# Fitting an antibody Fv to phosphoenolpyruvate--glycerone phosphotransferase

This site on phosphoenolpyruvate--glycerone phosphotransferase mixes two kinds of chemistry. Its helices and loops present glutamines, an arginine, an aspartate and a histidine beside leucine, valine, alanine and tyrosine. An antibody has to cover the nonpolar patches while giving partners to the polar groups it takes away from water. Nothing here is measured experimentally; the structures and binding effects are all computational predictions.

Target sequence: MSLGIVVVSHVPEIAAGIQRLLGQVAQDVSITIAGGTDDNQVGTSLTKITQAFDANHADELLAFYDLGSAKMNLEMAIEMSDKTVHLYDTALIESAYTAASLLQAAVPLADVEAQLAPLKIK

Starting Fv: VH: QVQLVQSGAEVKKPGSSVKVSCKASGYTVTDYYLHWVRQAPGQGLEWIGYINQGQGDIEYNQNFKDKATITADESTNTAYMELSSLRSEDTAFYFCARYRGPNVYWGQGTTVTVSS VL: DIQLTQSPSSLSASVGDRVTMSCKSSQSDIFEILGKAQIAWYQQKPGKAPKLLIYWASKLASGVPSRFSGSGSGTDFTLTISSLQPEDIATYYCHQIFGYWTFGGGTKLEIK

This is the structural model for those sequences.
């Protein structure tokens, strides 16, 4: 069973930038993104989040987001999905980077989550 | 299981071009990063560049920006590295490689010899 | 640009010796996780692809004998073989990720 990462941001360029950053250290980890509204404005999109879950190659996902107003769409997408999705209320950049690096090194999920716990800010 | 099988040895004249293939099995080549590395006879390893076609992320070593072109073809599950304007100093062993977890899986290598 | 400088360029030792080689980075700002640099050590035998020994500066790769160890931080990294074996004859490279791959020039290890 593989673990993948989903990054959600209110700004398309932030989501894409984080994906690029994580790609530097986690080249064997599936990383998908949802940034902005359907029209690429500031906000989030349930459709983009659902698509990011579906496009990820992993069956079990670690999801990170920028602002708390994204959380309702994320929770809806999680409820709609057949995949297991872990949603983290952690500092976006630091936690996604830590998770990606550890997943790349095949660190078990429990140990990854132990490293994410100090990064909770939401 | 992941395997990377490269095309066979090439002998080329200066000024010509060469296209080395790297056929992936066990995964979809456009979904993950793939690197190209060369090693001239008796020399160290030199990174050429990488491609992740699915994310539109392609980067080259500055020394290869006008020399190498890296592409991938999902329909044949094959990556390619083309070298243009070949010179004798391009004579080397060329590898494709990708991460699998913390490890790197390497292709078997392709010898490119540039001589008149 | 990041440069990795390995020393010595060649090294001669006897079976059973403790062998040490160095890798120095031109930059101190290396990608890190949990305070560990994203630096790896590879072993390469002639005509073969490189084989991973150490990653995260000090983590031993699966299947690699415990006589291999890595250490260091910042810009200075060391690979150590605690008791040299005949099969350890090879060239050793340090490798660093910065979105691109950087390799050191290598240390060629020979038996006396």
């Amino acid at each position: 069973m593989s673990l993948g990462i989903v990054v959600v941001s209110h700004v398309p360029e932030i989501a894409a930038g984080i994906q690029r950053l994580l790609g530097q250290v986690a080249q064997d980890v599936s990383i998908t993104i949802a940034g902005g509204t359907d029209d690429n404005q500031v906000g989030t999109s349930l459709t983009k989040i659902t698509q990011a879950f579906d496009a990820n190659h992993a069956d079990e996902l670690l999801a990170f987001y920028d602002l708390g107003s994204a959380k309702m769409n994320l929770e809806m997408a999680i409820e709609m999905s057949d995949k297991t999705v872990h949603l983290y209320d952690t500092a976006l950049i630091e936690s996604a980077y830590t998770a990606a690096s550890l997943l790349q090194a095949a660190v078990p999920l429990a140990d990854v989550e132990a490293q994410l716990a100090p990064l909770k800010i939401k | 299981q992941v395997q990377l099988v490269q095309s066979g040895a090439e002998v080329k004249k200066p000024g010509s071009s060469v296209k080395v293939s790297c056929k992936a099995s066990g995964y979809t080549v456009t979904d993950y990063y793939l690197h190209w590395v060369r090693q001239a006879p008796g020399q160290g390893l030199e990174w050429i560049g990488y491609i992740n076609q699915g994310q539109g992320d392609i980067e080259y070593n500055q020394n290869f920006k006008d020399k190498a072109t890296i592409t991938a073809d999902e329909s044949t599950n094959t990556a390619y590295m083309e070298l243009s304007s070949l010179r004798s100093e391009d004579t080397a062993f060329y590898f494709c490689a990708r991460y699998r977890g913390p490890n790197v899986y390497w292709g078997q290598g392709t010898t490119v010899t540039v001589s008149s | 640009d990041i440069q990795l400088t390995q020393s010595p360029s060649s090294l001669s030792a006897s079976v059973g010796d403790r062998v040490t080689m160095s890798c120095k980075s031109s930059q101190s700002d290396i990608f890190e996780i949990l305070g560990k640099a994203q630096i790896a050590w590879y072993q390469q035998k002639p005509g073969k692809a490189p084989k991973l020994l150490i990653y995260w500066a000090s983590k031993l790769a699966s299947g690699v004998p415990s006589r291999f160890s890595g250490s260091g931080s910042g810009t200075d990294f060391t690979l150590t073989i605690s008791s040299l074996q005949p099969e350890d004859i090879a060239t050793y490279y340090c490798h660093q990720i910065f979105g691109y791959w950087t390799f050191g020039g290598g240390t060629k290890l020979e038996i006396k």

HC and LC mark the antibody's heavy and light chains, each numbered sequentially, and residues without either label belong to the target. Each trial is compared with the baseline, the best design up to that point.

At the start, HC Arg98 forms a salt bridge with Asp28, HC His35 hydrogen-bonds to Gln27, and the HC Gly101 backbone bonds to Asp28 and Gln104. The LC covers helical surface around Val25, Tyr97 and Ala105.

## Trial 1: LC I33V

LC I33V is predicted to improve binding. In CDR-L1, the isoleucine rests against Ser101, while valine meets both Ser101 and Tyr97. HC Tyr32 also gains contact with His57. Valine keeps the branched, nonpolar shape with one carbon fewer, which may let the loop settle closer to the helix. This replacement enters the baseline.

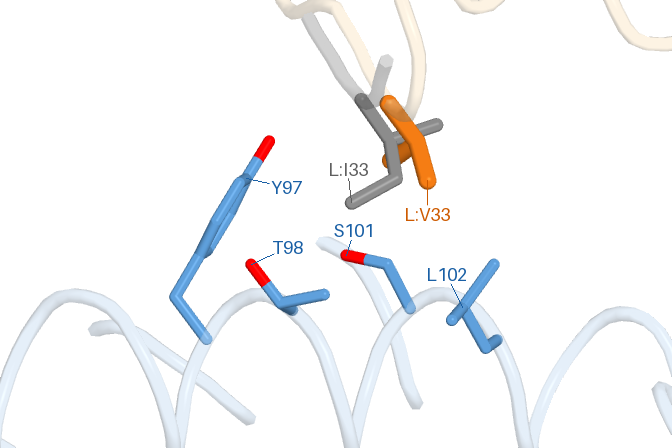
LC I33V near Tyr97, Thr98, Ser101 and Leu102, with the old side chain gray, the new one orange and target residues blue. Here and below, any dashes link polar atoms that lie close in one sampled model; the description keeps to bonds found in a majority of the models.

## Trial 2: HC D57F

HC D57F is predicted to impair binding severely. The CDR-H2 aspartate only grazes Arg20 and Gln24, whereas phenylalanine lies against Gln19 and Arg20, and HC Gln55 gains a hydrogen bond to the Ile31 backbone. Across the interface, however, HC Gly101 loses Gln104, HC Pro102 loses Ala105 and LC Trp56 loses Leu102. An aromatic ring can suit arginine, but here the local gain seems to cost the fit elsewhere. The baseline keeps aspartate.

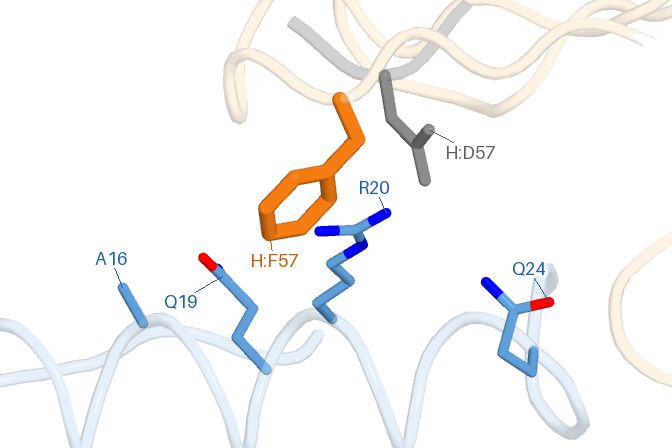
HC D57F beside Ala16, Gln19, Arg20 and Gln24.

## Trial 3: HC D31H/R100K and LC D29L

Together, HC D31H/R100K and LC D29L are predicted to be damaging. HC His31 in CDR-H1 touches and hydrogen-bonds to His57, as the aspartate does. HC Lys100, like the arginine, only brushes Asp28, and neither residue at LC position 29 has a lasting target contact.

LC Val33 gains Thr98, but HC Tyr32 loses His57, HC Tyr99 loses Gln27 and HC Gly101 loses Gln104. No single replacement can be blamed, and none is kept.

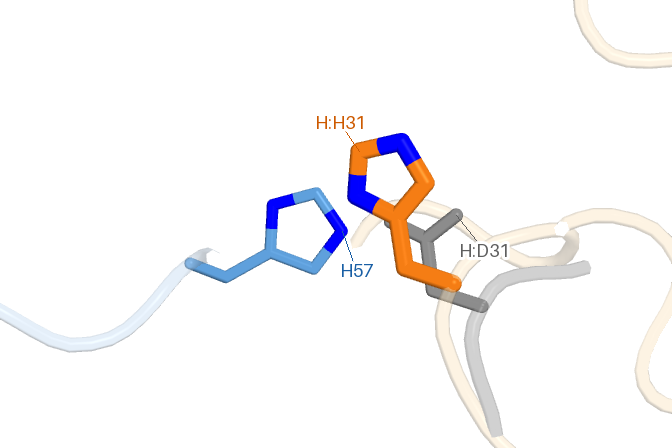
HC D31H next to His57.

## Trial 4: HC Q55A

A large loss of binding is predicted for HC Q55A. The CDR-H2 glutamine lies against Gln19, and with alanine the Fv has no reliably modelled position on the target. A methyl group lacks both the reach and the amide of glutamine, which may matter, though the new contacts cannot be read. Glutamine stays.

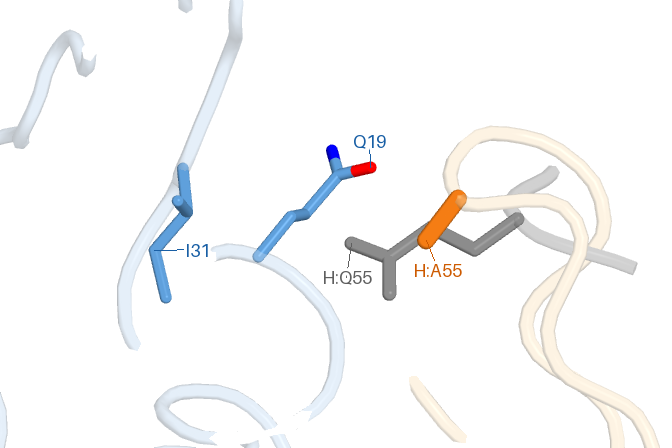
HC Q55A with Gln19 and Ile31.

## Trial 5: HC D31H/G54E/D57F

HC D31H/G54E/D57F is predicted to improve binding greatly. HC Gly54 in CDR-H2 has no lasting contact, but glutamate reaches His57 and hydrogen-bonds to it, a natural pairing of carboxylate and imidazole. HC His31 preserves the aspartate's bond to that same histidine, and HC Phe57 lies against Arg20. HC Gln55 gains the Ile31 backbone bond and LC Phe31 gains Leu21, while HC Tyr32 loses His57.

The contacts lost with HC D57F alone survive this time, so the phenylalanine's effect appears to depend on its neighbors. This trial cannot divide the credit, and all three replacements join LC I33V in the baseline.

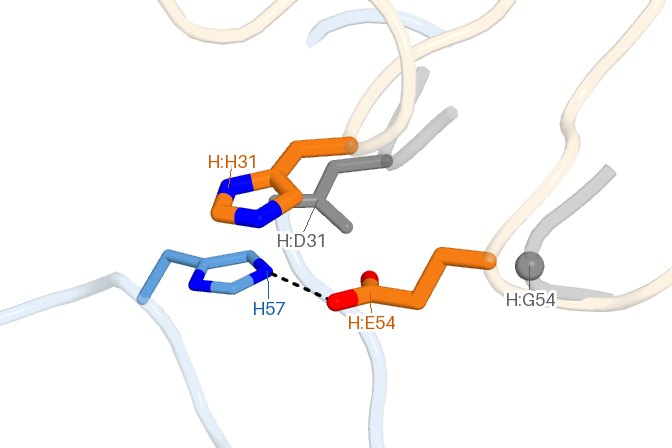
HC D31H/G54E around His57.

## Trial 6: HC Y99I/P102Y and LC K59S

The combination of HC Y99I/P102Y and LC K59S is predicted to impair binding. In CDR-H3, HC Ile99 still meets Gln27 and HC Tyr102 still meets Ala105. LC position 59 stays clear of the target as lysine or serine, and LC Phe31 gains Gln24. These contacts do not explain the decline, although removing proline could loosen the loop. The baseline is unchanged.

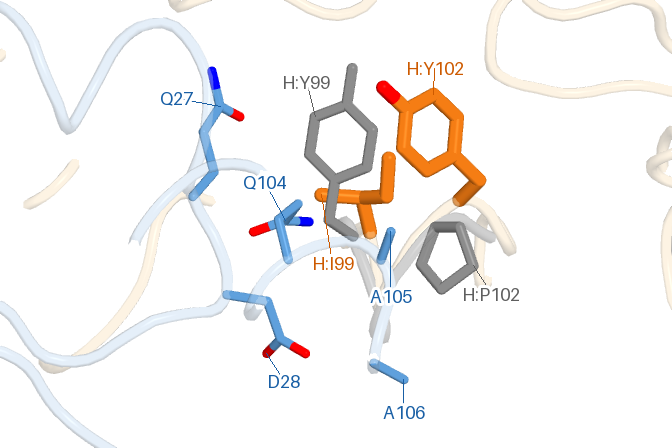
HC Y99I/P102Y among Gln27, Asp28, Gln104, Ala105 and Ala106.

## Trial 7: HC Y99I and LC Q38K/A61G

HC Y99I with LC Q38K/A61G is predicted to be very damaging. HC Ile99 again retains Gln27. LC Gln38 skims Val25, Tyr97 and Ser101, while lysine settles against Val25; LC position 61 has no lasting contact either way.

HC Pro102 loses Ala105, LC Phe31 loses Leu21, and the LC Glu32 backbone loses its bond to Tyr97. A charge beside nonpolar Val25 might disturb CDR-L1, but the lysine is not tested alone. All three are dropped.

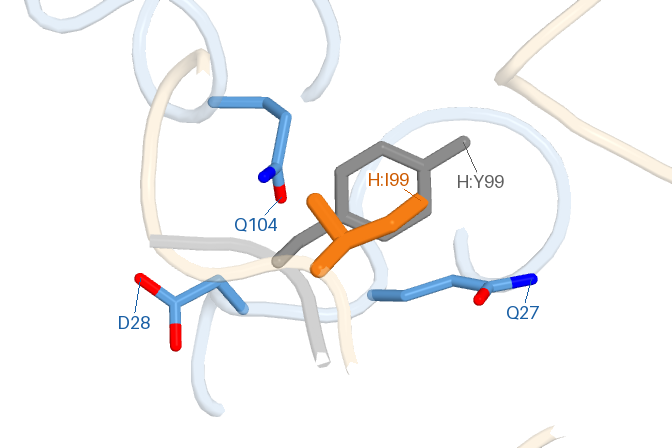
HC Y99I near Gln27, Asp28 and Gln104.

## Trial 8: HC R100K

On its own, HC R100K is predicted to impair binding sharply. Lysine touches Asp28 more than arginine does, yet forms no salt bridge. Meanwhile HC Gly101 loses Gln104, HC Pro102 loses Ala105 and LC Phe31 loses Leu21. Since the charge is conserved, arginine's broad guanidinium group may be helping to hold CDR-H3 in shape. Arginine remains.

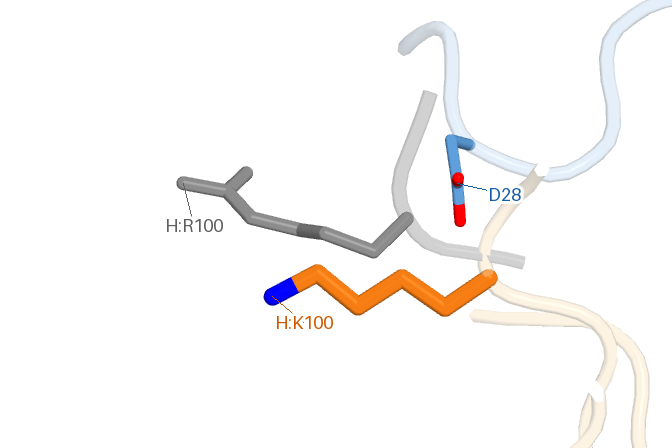
HC R100K beside Asp28.

## Trial 9: HC Y99I

HC Y99I alone is predicted to be damaging. Tyrosine rests on Gln27, while isoleucine here only skirts Gln27, Asp28 and Gln104. LC Phe31 gains Gln24 and LC Phe98 gains Gln104, but HC Pro102 loses Ala105, LC Phe31 loses Leu21 and LC Trp56 loses Leu102.

Isoleucine keeps the Gln27 contact in trials 6 and 7, which also fare worse, so merely touching that residue seems insufficient. Tyrosine's flat ring may fill this polar space better, and it stays.

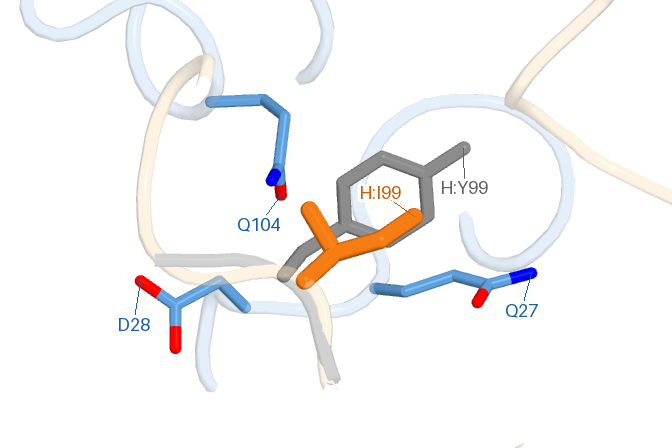
HC Y99I as a single replacement, with Gln27, Asp28 and Gln104.

## Trial 10: HC F57R and LC F31L/E32L

For HC F57R with LC F31L/E32L, binding is predicted to be greatly impaired. HC Arg57 hydrogen-bonds to Gln19 and the Ala16 backbone, but puts a positive charge against Arg20, where phenylalanine is neutral. LC Leu31 keeps Val25 and Tyr97 but misses Leu21, and LC Leu32 lacks the backbone bond to Tyr97.

HC Arg100 gains Asp28, while HC Gln55 loses Ile31, HC Gly101 loses Gln104 and HC Pro102 loses Ala105. Charge repulsion and poorer CDR-L1 packing are both plausible causes. None of these replacements is kept.

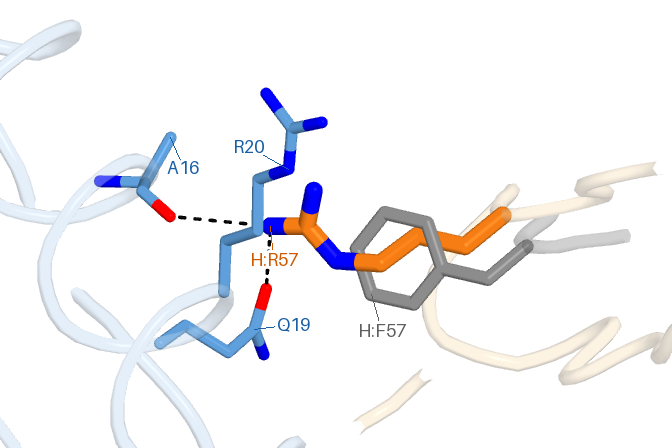
HC F57R near Ala16, Gln19 and Arg20.

## Trial 11: HC G101L and LC L34H/F98Y

HC G101L with LC L34H/F98Y is predicted to be highly damaging. HC Leu101 keeps glycine's backbone bond to Asp28 but not the one to Gln104. LC His34 retains leucine's contact with Leu102 and gives up Gln115, and in CDR-L3, LC Tyr98 meets Val25 where phenylalanine meets Gln24.

HC Pro102 also loses Ala105, LC Phe31 loses Leu21 and LC Trp56 loses Leu102. Crowding at the glycine or added polarity near Leu102 could contribute. The baseline stands.

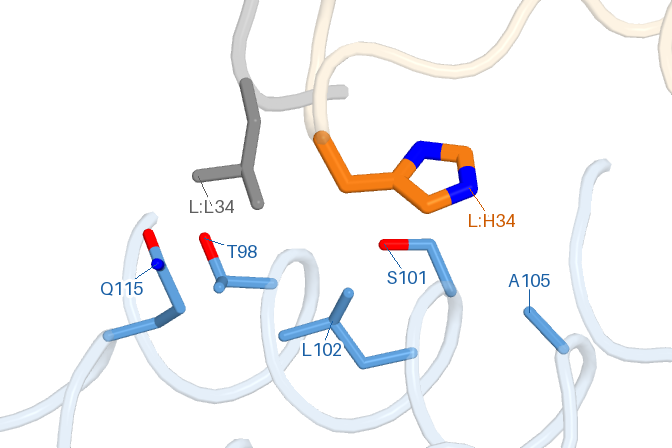
LC L34H with Thr98, Ser101, Leu102, Ala105 and Gln115.

## Trial 12: HC V104I

HC V104I is predicted to impair binding substantially. Neither side chain has a lasting target contact, yet HC Gly101 loses Gln104, HC Pro102 loses Ala105 and LC Trp56 loses Leu102. The effect is presumably indirect, with the extra carbon perhaps nudging CDR-H3 from its base. Valine is retained.

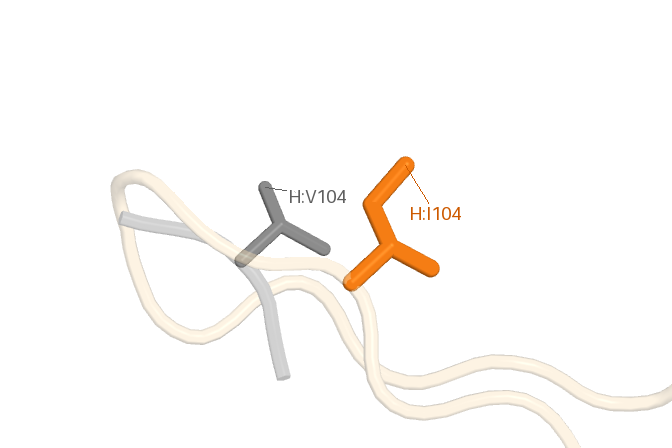
HC V104I, with no target residue close enough to be drawn.

## Trial 13: LC W56E

Heavy damage to binding is predicted for LC W56E. The CDR-L2 tryptophan covers Leu102 and Ala105, whereas glutamate scarcely reaches Ala105. HC Gly101 loses Gln104, HC Pro102 loses Ala105 and LC Phe31 loses Leu21. A carboxylate is probably a poor substitute for a broad ring on this nonpolar patch, so tryptophan stays.

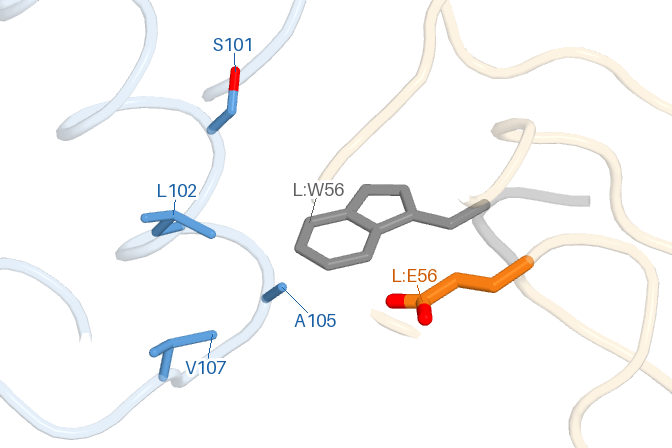
LC W56E near Ser101, Leu102, Ala105 and Val107.

## Trial 14: HC E54G

HC E54G is predicted to be strongly damaging. Returning to glycine removes this position's contact and hydrogen bond with His57, with no other contact changing. This isolates the glutamate as an important contributor when HC His31 and HC Phe57 are present, though it does not show that glutamate would suffice without them. It stays in the baseline.

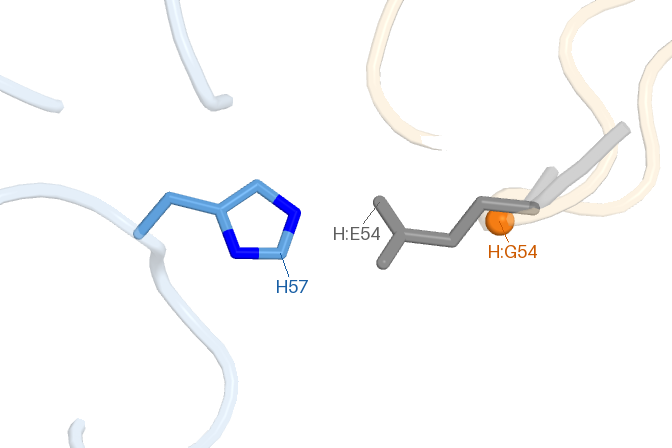
HC E54G beside His57.

## The resulting design

The best design comes from trial 5 and carries HC D31H/G54E/D57F with LC I33V. It is predicted to bind far better than the starting Fv, and its interface is modelled with confidence.

Final Fv: VH: QVQLVQSGAEVKKPGSSVKVSCKASGYTVTHYYLHWVRQAPGQGLEWIGYINQEQGFIEYNQNFKDKATITADESTNTAYMELSSLRSEDTAFYFCARYRGPNVYWGQGTTVTVSS VL: DIQLTQSPSSLSASVGDRVTMSCKSSQSDIFEVLGKAQIAWYQQKPGKAPKLLIYWASKLASGVPSRFSGSGSGTDFTLTISSLQPEDIATYYCHQIFGYWTFGGGTKLEIK

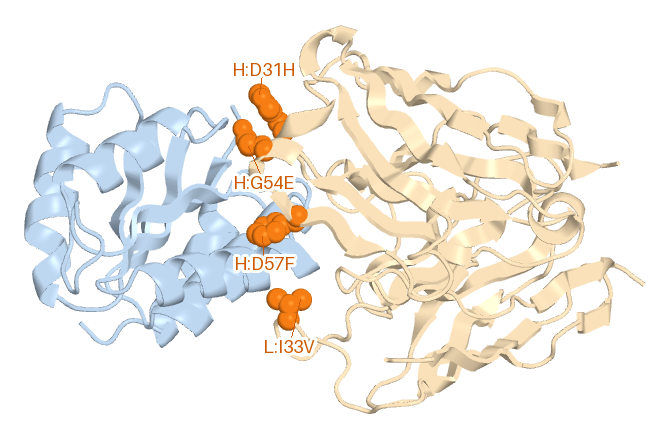
The whole final complex, with the target pale blue, the binder pale orange and side chains that differ from the start as orange spheres.

## What this target wants

On the polar side, the predictions favor glutamate at HC position 54 reaching His57, and glutamine at HC position 55 beside Gln19 and the Ile31 backbone. HC His31 and HC Phe57 are supported only as part of the combination with that glutamate. HC Arg98 at Asp28 and HC His35 at Gln27 persist in the final model, although neither is varied.

On the helical surface, they favor nonpolar cover: compact LC Val33 at Tyr97 and Ser101, and aromatic LC Trp56 over Leu102 and Ala105. LC Phe31 and LC Leu34 fit this pattern, but are replaced only in groups.

In CDR-H3, they favor keeping HC Tyr99, HC Arg100 and HC Val104, and preserving the contacts of HC Gly101 with Gln104 and HC Pro102 with Ala105, which many weaker designs lose. They argue against even conservative replacements in this loop, against an acid facing Leu102 and Ala105, and, less firmly, against positive charge beside Arg20 or Val25.